The target is a MerR family transcriptional regulator from Alphaproteobacteria.

Its sequence: MPHRTVTTARAAEIVGVGYEGLRSYLKRGLGGRAGMLPGFHKPGTDIHDDPNPRAKWKRFSVPDLCLFRMAKLLIDAGFTFEAANSVVSQQDLWSAFAHDRKPVPRLMAIWPPYGNHIIYEPDQMELLKKALEEAPEIVTLINLGEVHAHVLAALGSEGSPRADAEQSAA

The starting antibody Fv, numbered sequentially along each chain: VH: EVQLVQSGAEVKKPGSSVKVSCKASGYTFTNQYIHWVRQAPGQGLEWIGYIPLNGLPLKYAQKFQGRVTLTSDKSTSTAYMELSSLRSEDTAVYYCARLNNYFNVLDVWGQGTTVTVSS VL: DIQMTQSPSSLSASVGDRVTITCRASEHIYFIVSWYQQKPGKVPKLLIYNADNLHEGVPSRFSGSGSGTDFTLTISSLQPEDVATYYCQHTLIYPLTFGQGTRLEIK

Co-folded model of the target and the binder:
């Protein structure tokens, strides 16, 4: 399951953009340098610097799809591409999605300048409440669990059982 | 550019508390998480917990839960670690380190604060 | 909690030798592993992040590899200044655990 990957074309469908739309975002550096190889994406590497540069062979993991979906939703909500990309180009965010085998109702708080964020786990809601007492005048909260749920549901709709065949080792 | 400067060495008696400071200076990126790690003499590195500089502590290692308190003062860019009910096995060098969330690594380390617990 | 187990615990080698240190995670951590060098009396220093990326200023004789649960730090030609203890660490989920360390010495 952690290694399940999709092509760019399938990623675009899951994210909710057109194929050329996603390719345009990737050329502009969406997700930093994430998403080059299944389970081995390397921050700091341009997605277009893949040793096999043909776009149809690029693969994207579940956490990559979650970052792309978040960026798309933020842009739909009126964020600039640069702001949305600053929000999703965070390794700790990628790691949270990569760790979660199922959607977990984490909340991500973000505020300007974008890149500023805190990820709250489900048992940290009282900490979030106290932090909001001192927050800037505007704070955006992102429901990471719902982003993850969307991506997993779209992957399951292909008639494949949840990636049960990928991993059962302990 | 970014530097973490810690308070000086401490000698403490069993049962007391110690509070170590960690001041961040230089340009601070959007990642402002401070992690605390200790190292007993001749031993390996042990993660204690972390706190964002402008917030409340988010997580402690279970071993330290109930004895450690992390705080911060955003106006001075200073994080604090307080460890209570000290025992001789708490003798260690205590480090603060910044997590770079773009690469999820501890890329800037404080110089360490030696805490010695002895009667 | 994810445990990181290093092997060997200590190692002696000659200048010029190829040195390999391994690290095993108790569960799948993708590539979310870093390696640190700690010379005697010094603070830890980042060498490798995300399994195989060399941190700025680290000599090219250092390299990292691995994925999933098994990771390797390699020194292609050991130098006298490489005497240190080496630690792996995962940063996938909290708590962020370190391996127990590998002490490297020159014969």
């Amino acid at each position: 399951m952690p290694h399940r990957t999709v092509t760019t074309a399938r990623a675009a469908e899951i994210v909710g953009v057109g194929y050329e739309g996603l390719r345009s975002y990737l050329k502009r550096g969406l997700g930093g340098r994430a998403g080059m190889l299944p389970g081995f994406h390397k921050p700091g590497t341009d997605i277009h610097d893949d040793p096999n540069p043909r776009a149809k062979w690029k693969r994207f993991s579940v956490p990559d799809l979650c970052l792309f979906r978040m960026a798309k939703l933020l842009i739909d909500a009126g964020f600039t591409f640069e702001a949305a990309n600053s929000v999703v180009s965070q390794q700790d965010l990628w790691s949270a999605f990569a760790h979660d085998r199922k959607p977990v109702p984490r909340l991500m708080a973000i505020w300007p300048p974008y890149g500023n964020h805190i990820i709250y786990e489900p048992d940290q809601m009282e900490l979030l409440k106290k932090a909001l007492e001192e927050a800037p005048e505007i704070v955006t909260l992102i429901n990471l669990g719902e982003v993850h749920a969307h991506v997993l549901a779209a992957l399951g709709s292909e008639g494949s059982p949840r990636a049960d065949a990928e991993q059962s080792a302990a | 550019e970014v530097q973490l400067v810690q308070s000086g060495a401490e000698v403490k008696k069993p049962g007391s508390s110690v509070k170590v400071s960690c001041k961040a200076s230089g340009y601070t990126f959007t990642n402002q998480y401070i992690h605390w790690v200790r190292q007993a003499p001749g031993q390996g590195l042990e993660w204690i917990g972390y706190i964002p500089l402008n917030g409340l502590p988010l997580k402690y290692a279970q071993k330290f839960q109930g004895r450690v308190t992390l705080t911060s003062d955003k106006s001075t860019s200073t994080a604090y670690m307080e460890l209570s009910s000290l025992r001789s096995e708490d003798t260690a060098v205590y480090y603060c380190a910044r997590l770079n969330n773009y690469f999820n690594v501890l890329d800037v380390w404080g110089q360490g604060t030696t805490v010695t617990v002895s009667s | 909690d994810i445990q990181m187990t290093q092997s060997p615990s200590s190692l002696s080698a000659s200048v010029g030798d190829r040195v390999t240190i391994t690290c095993r995670a108790s569960e799948h951590i993708y590539f979310i592993v870093s390696w640190y060098q700690q010379k005697p009396g010094k603070v830890p220093k980042l060498l490798i992040y995300n399994a195989d990326n060399l941190h700025e200023g680290v000599p090219s004789r250092f390299s990292g590899s691995g994925s999933g649960t098994d990771f390797t730090l390699t020194i292609s030609s050991l130098q006298p200044e490489d005497v240190a203890t080496y630690y792996c660490q995962h940063t996938l989920i909290y708590p962020l655990t370190f391996g127990q360390g590998t002490r490297l010495e020159i014969k």

Every structure and outcome here is a prediction, with no binding measurement behind it.

We begin with heavy-chain N104T, in CDR-H3, where Asn104 rests against the target's Gln91 and Asp92. When it is introduced into the starting design, predicted binding improves greatly. Thr104 keeps those contacts and adds a hydrogen bond to Gln91, while heavy-chain Tyr33 gains one to the backbone of the target's His117. Threonine's short, branched side chain probably holds its hydroxyl where Gln91 can use it. This variant becomes the template, our best design so far and the basis for comparison.

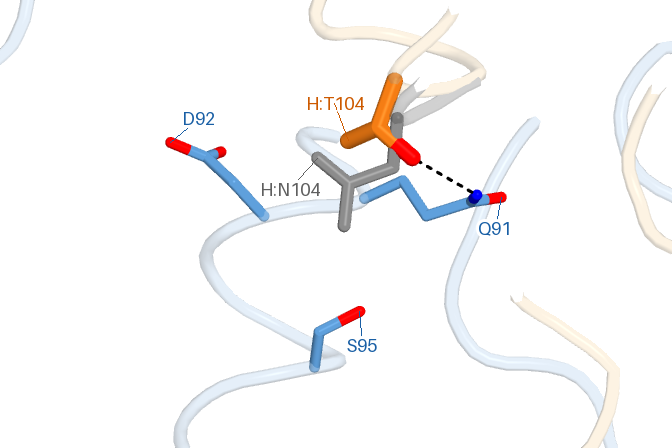
Heavy-chain N104T, with the old side chain gray, the new one orange, and the target's Gln91, Asp92 and Ser95 blue. Here and below, any dashes link polar atoms that lie close in one sampled model; a bond that most other predictions lack is treated as absent in the text.

Now take heavy-chain N31F+N101T+Y102K. Asn31, in CDR-H1, hydrogen-bonds to the target's Gln90 and Asn116. In CDR-H3, Asn101 pairs backbones with the target's Gln91 and touches His117, and Tyr102 meets the target's Ser89. We would expect this variant to bind more tightly than the template. Phe31 lies against the target's Trp111, Asn116 and Ile118. Thr101 adds hydrogen bonds to Gln90 and the Asp92 backbone, and Lys102 pairs backbones with Gln91. Both nonpolar burial and extra hydrogen bonding could help, though we cannot divide the credit. All three replacements join the template.

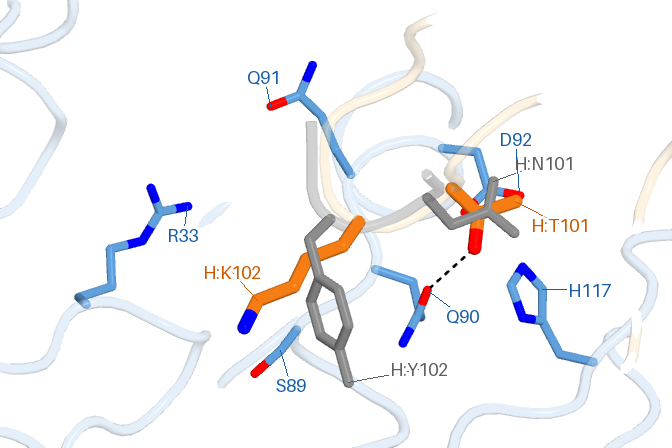
Heavy-chain N101T+Y102K beside the target's Ser89, Gln90, Gln91, Asp92 and His117.

Consider heavy-chain F31I+F103I with light-chain F31L. Heavy-chain Phe31 covers the target's Trp111 patch, Phe103 bonds through its backbone to the target's Gln91, and light-chain Phe31 touches the target's Trp94. With these engineered in, the target should find the binder an essentially unchanged partner. Both isoleucines preserve the old contacts, while light-chain Leu31 gives up Trp94 and only grazes the target's Pro38. These aromatic rings appear dispensable, which makes sense where the contact is through backbone. The template stays.

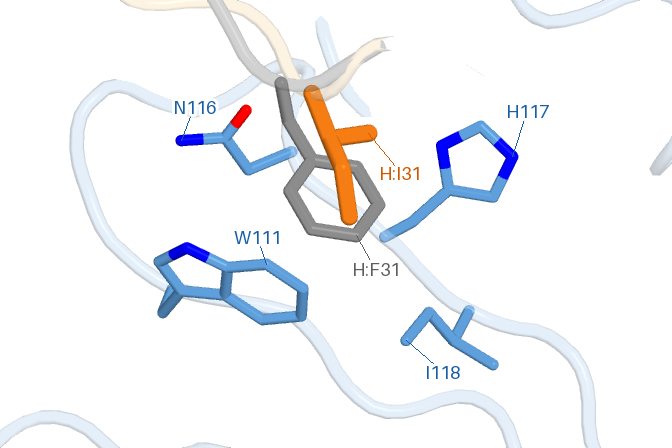
Heavy-chain F31I with the target's Trp111, Asn116, His117 and Ile118.

Heavy-chain F31Y adds a hydroxyl to the ring that meets the target's Trp111, Asn116 and Ile118. Following this replacement, the antibody is predicted to bind about as strongly as before. Tyr31 retains Trp111 and Ile118, and its hydroxyl finds no steady partner, so it seems to offer nothing extra. We keep phenylalanine.

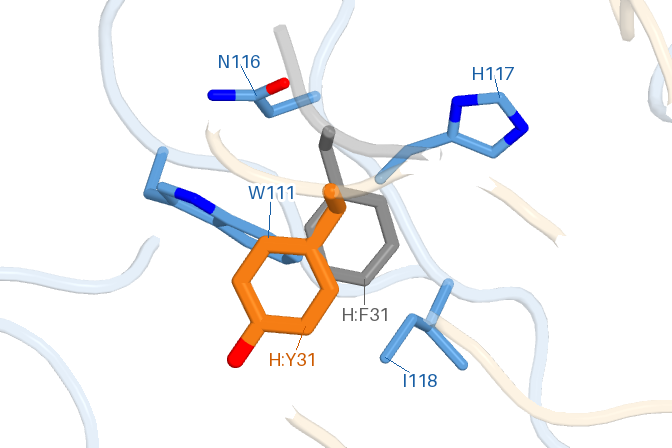
Heavy-chain F31Y beside the target's Trp111, Asn116 and Ile118.

Light-chain N53I alters a CDR-L2 asparagine with no lasting target contact. The modelled interaction is essentially undisturbed. Isoleucine makes no lasting contact either, so its nonpolar surface presumably has nothing to cover, and we leave it out.

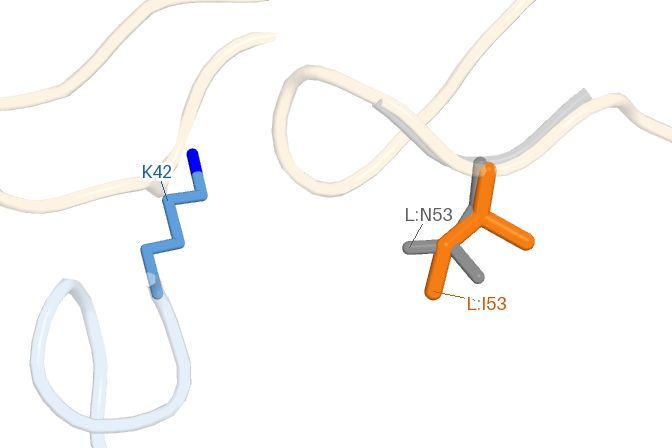
Light-chain N53I and the target's Lys42.

What about light-chain I32N? Ile32, in CDR-L1, sits against the target's Gln91 and Trp94. In silico, affinity declines sharply relative to the template. No reliable binding arrangement emerges, so we have no new contacts to inspect. A plausible reading is that a polar amide cannot replace a hydrocarbon against the tryptophan ring. Ile32 stays.

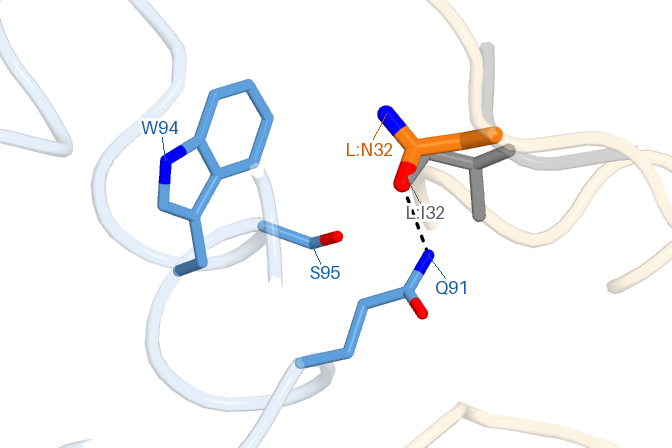
Light-chain I32N with the target's Gln91, Trp94 and Ser95.

Light-chain I32T+N53I+I93R changes that same isoleucine, the noncontacting Asn53, and Ile93 of CDR-L3, which leans on the target's His99. When these enter the template, predicted binding falls steeply. Arg93 still reaches His99, but Thr32 only brushes the target's Gln91, Trp94 and Ser95, and heavy-chain Phe103 and Thr104 lose their hydrogen bonds to Gln91. A smaller residue at light-chain 32 may leave that glutamine poorly supported, although this variant cannot isolate the cause. We set it aside.

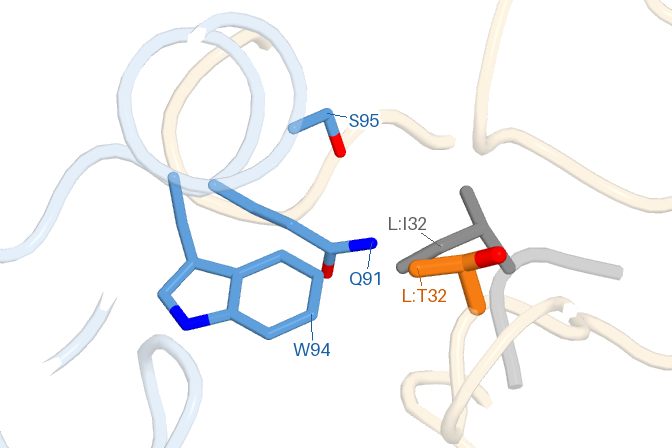
Light-chain I32T beside the target's Gln91, Trp94 and Ser95.

Next comes heavy-chain Y33L+L58F with light-chain N50D. Tyr33 hydrogen-bonds to the target's His117 backbone. Leu58, in CDR-H2, touches the target's Ile118 and bonds through its backbone to Gln124, while Asn50, in CDR-L2, bonds to the target's Gln91. We would expect this variant to bind far more weakly than the template. The antibody shifts, and neither Leu33 nor Phe58 holds a steady contact. Asp50 keeps the Gln91 bond and gains a salt bridge to the target's Arg33, which apparently cannot offset the heavy-chain losses. Nothing is carried forward.

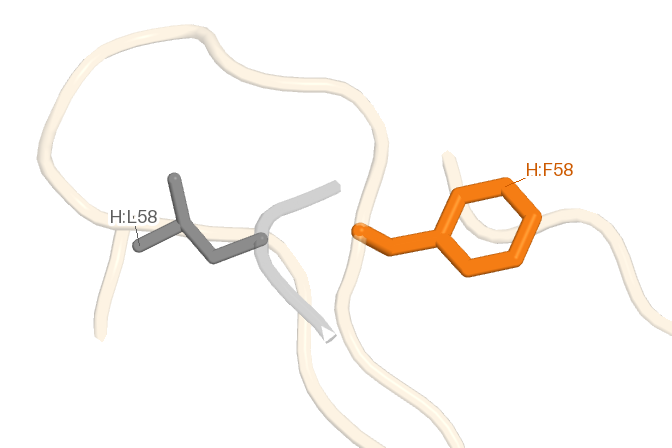
Heavy-chain L58F, with the old binder laid onto the new pose and no target residue near enough to draw.

Now we combine heavy-chain L99Y with light-chain N53I+I93R. Of the old residues, only Ile93 steadily touches the target, at His99. With these built in, the target should find this partner about as tight as the template, which we retain. None of the new side chains makes a lasting contact, though heavy-chain Lys102 gains a backbone hydrogen bond to the target's Gln90. Since N53I+I93R is tolerated here, I32T becomes the likeliest cause of the earlier loss with that pair.

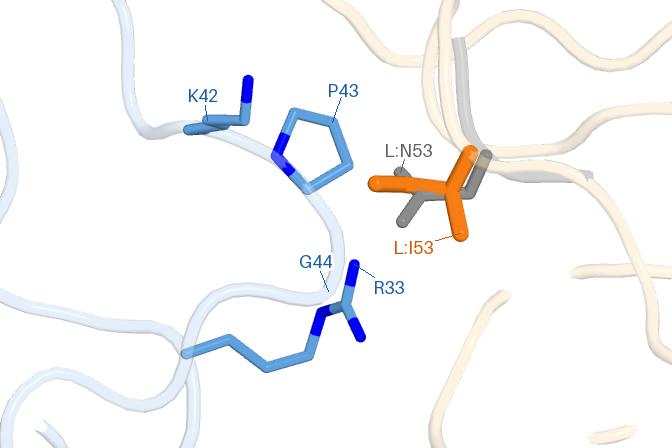
Light-chain N53I with the target's Arg33, Lys42, Pro43 and Gly44.

Heavy-chain T104I replaces the threonine that hydrogen-bonds to the target's Gln91 and nestles against Asp92. Following this replacement, predicted binding is much weaker, and the complex cannot be placed with confidence. Isoleucine is branched like threonine, but larger and without a hydroxyl, so the site probably needs something compact and polar. We keep Thr104.

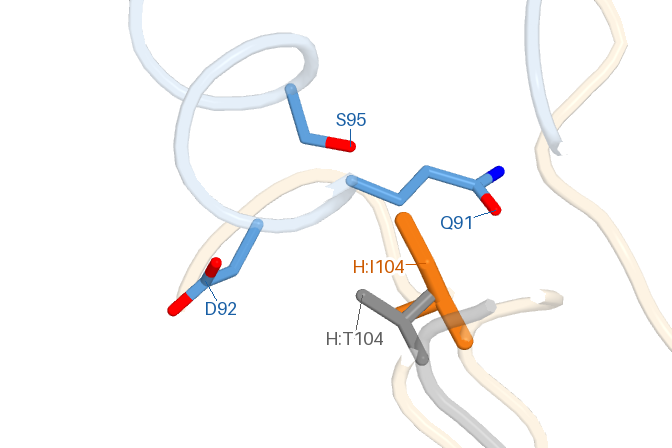
Heavy-chain T104I beside the target's Gln91, Asp92 and Ser95.

Take heavy-chain F31I+K102N with light-chain E27N. Phe31 covers the target's Trp111 patch, Lys102 pairs backbones with the target's Gln91, and Glu27 skims the target's His99. These replacements badly undermine the modelled interaction. Ile31 still covers the patch, but Asn102 loses the backbone pairing, and light-chain Asn27 and Ile93 make no steady contact with His99. A new salt bridge from heavy-chain Lys74 to the target's Glu134 does not rescue the variant. Because F31I was tolerated earlier, suspicion falls on K102N or E27N. The template stands.

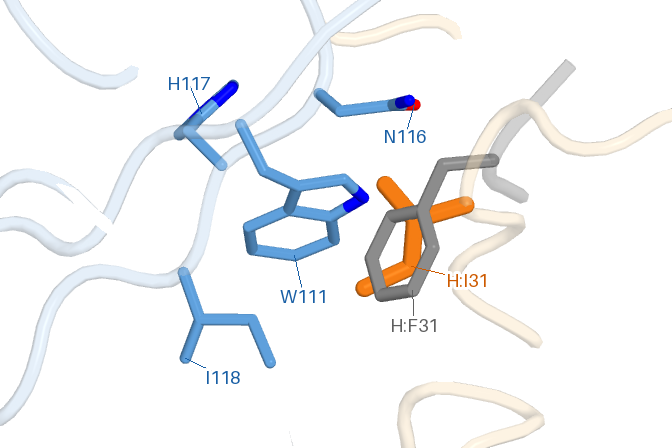
Heavy-chain F31I near the target's Trp111, Asn116 and Ile118.

In heavy-chain F29W+F103I+T104S, the old Phe29 has no steady contact, while Phe103 and Thr104 both hydrogen-bond to the target's Gln91. Computed affinity declines relative to the template. Trp29 stays out of contact and Ile103 keeps the backbone bond, but Ser104 loses its hydrogen bond and its contact with the target's Asp92. A hydroxyl alone may be insufficient, with threonine's methyl helping to orient it, though an internal effect of the bulky Trp29 remains possible. We adopt none of these.

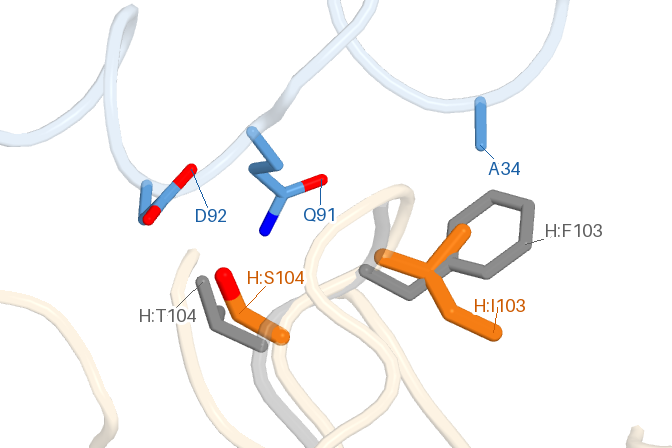
Heavy-chain F103I+T104S with the target's Ala34, Gln91 and Asp92.

Light-chain D52G removes a CDR-L2 side chain that only grazes the target's Lys42 and Pro43. When it is introduced, predicted binding holds roughly steady. Gly52 makes no lasting contact, suggesting that this edge of the interface contributes little. The template keeps its aspartate.

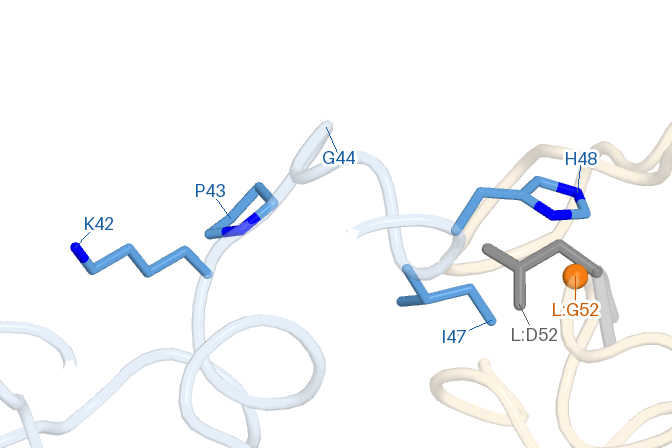
Light-chain D52G near the target's Lys42, Pro43 and Gly44.

Heavy-chain F31V shrinks the residue lying against the target's Trp111, Asn116 and Ile118. We would expect this variant to bind about as tightly as the template. Val31 loses Ile118 but still touches Trp111, and its backbone hydrogen-bonds to Asn116. Valine, isoleucine, tyrosine and phenylalanine all reach Trp111, so size seems to matter little here. Phe31 remains.

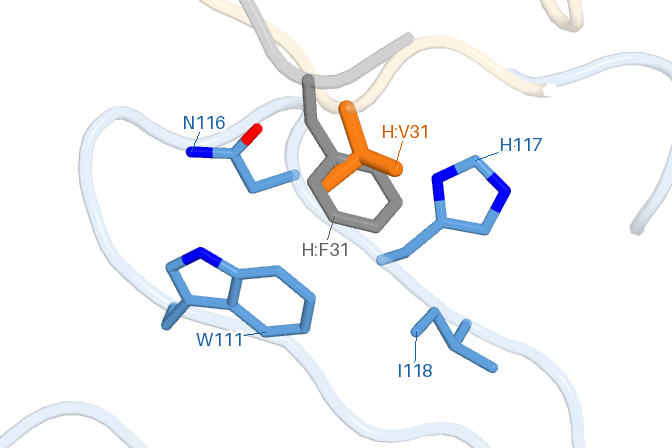
Heavy-chain F31V with the target's Trp111, Asn116 and Ile118.

Now consider heavy-chain T101A with light-chain N50Y+N53W. Thr101 hydrogen-bonds along the target's Gln90, Gln91 and Asp92 and touches His117. Light-chain Asn50 bonds to Gln91, and Asn53 is free. With these engineered in, the target is predicted to find a far looser partner. The antibody shifts, none of the new residues holds a contact, and heavy-chain Phe103 and Thr104 lose their bonds to Gln91. Removing the hydroxyl, adding bulky rings, or both may disrupt this polar network. We stay with the template.

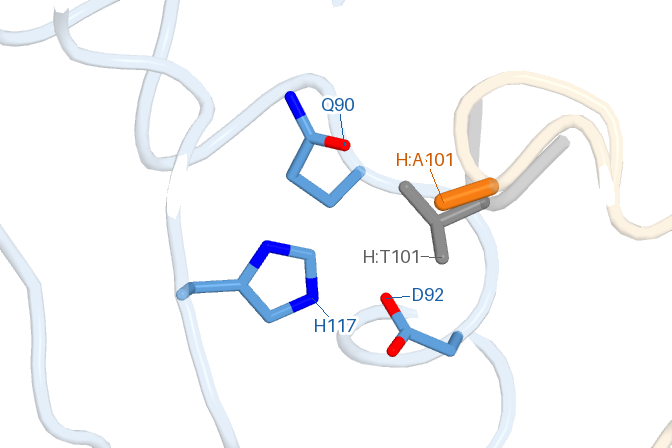
Heavy-chain T101A beside the target's Gln90, Asp92 and His117.

In light-chain Y30F+I32T+N53G, the old Tyr30 touches the target's His3, Trp94 and Ala98 and hydrogen-bonds to the Ala98 backbone. Ile32 meets the target's Gln91 and Trp94, and Asn53 has no steady partner. Following these replacements, modelled binding is weaker. Phe30 keeps its neighbours and adds the target's Phe40, but cannot make the hydrogen bond. Thr32 again makes only glancing contact, and CDR-H3 again loses bonds to Gln91. That repetition suggests Ile32 supports the heavy-chain network, though the missing tyrosine hydroxyl may also matter. The variant is dropped.

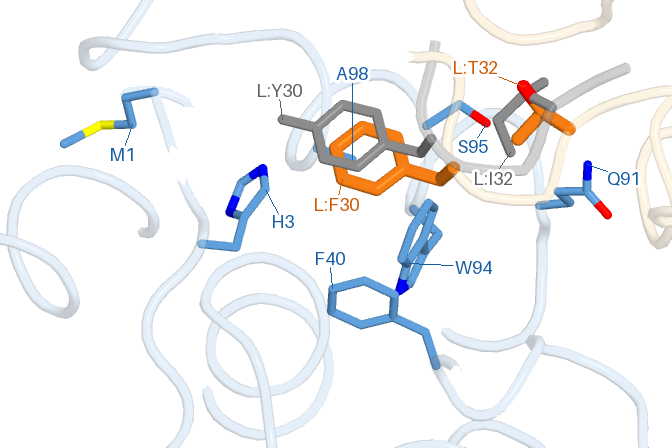
Light-chain Y30F+I32T with the target's His3, Phe40, Gln91, Trp94 and Ala98.

Take heavy-chain Y33W with light-chain L92T+I93L. Tyr33 bonds to the target's His117 backbone. In CDR-L3, Leu92 touches the target's Ser95 and His99, and Ile93 also meets that histidine. These replacements severely undermine the predicted interaction. The antibody shifts, Trp33 touches His117 without the hydrogen bond, and Thr92 loses Ser95, although it and Leu93 still reach His99. Light-chain Ile32 also parts from the target's Gln91. Both variants replacing Tyr33 move the antibody, hinting that it is an anchor, but neither tests it alone. The template is unchanged.

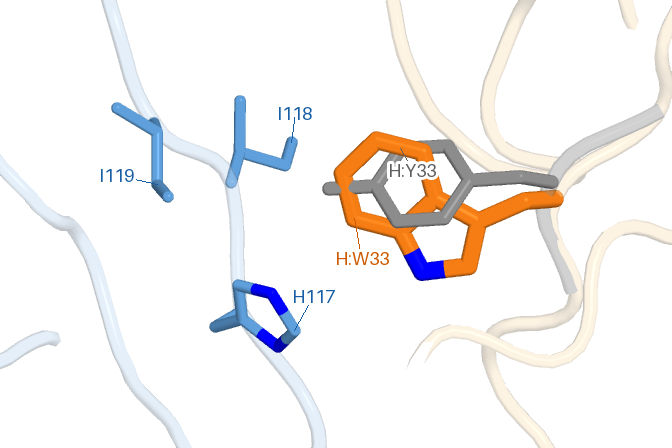
Heavy-chain Y33W beside the target's His117, Ile118 and Ile119.

The best design overall therefore carries heavy-chain N31F+N101T+Y102K+N104T with the original light chain. It is predicted to bind far better than the start, with a confidently modelled interface.

Its sequence: VH: EVQLVQSGAEVKKPGSSVKVSCKASGYTFTFQYIHWVRQAPGQGLEWIGYIPLNGLPLKYAQKFQGRVTLTSDKSTSTAYMELSSLRSEDTAVYYCARLNTKFTVLDVWGQGTTVTVSS VL: DIQMTQSPSSLSASVGDRVTITCRASEHIYFIVSWYQQKPGKVPKLLIYNADNLHEGVPSRFSGSGSGTDFTLTISSLQPEDVATYYCQHTLIYPLTFGQGTRLEIK

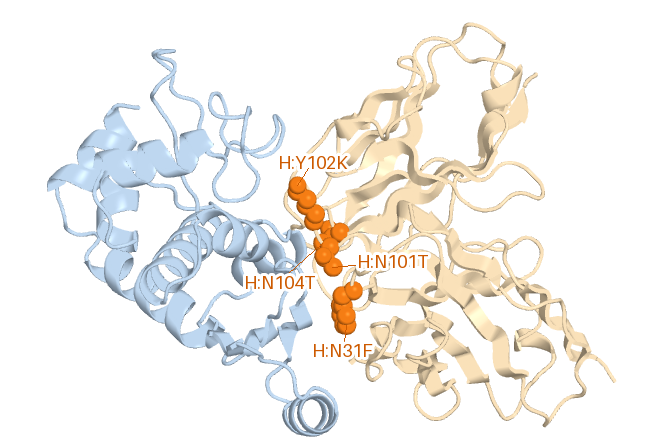
The whole final complex, with the target pale blue, the binder pale orange, and side chains that differ from the start as orange spheres.

So what does this target want? The predictions favor a close polar fit around its Gln90, Gln91 and Asp92. That means threonine at heavy-chain 104 and, less certainly, threonine at 101, backbone hydrogen bonds from heavy-chain 101 through 103, and asparagine at light-chain 50. Beside this network, they favor nonpolar isoleucine at light-chain 32, against the target's Trp94.

Combined replacements also argue for keeping heavy-chain Tyr33 and light-chain Tyr30, whose hydroxyls reach the target's backbone, and the leucines at heavy-chain 58 and light-chain 92. Heavy-chain 31 accepts various hydrophobic side chains against the target's Trp111, while the changes tried alone at light-chain 52 and 53 make little predicted difference. The predictions discourage a larger nonpolar residue at heavy-chain 104, a polar one at light-chain 32, and combinations that gain an outlying salt bridge while giving up established hydrogen bonds.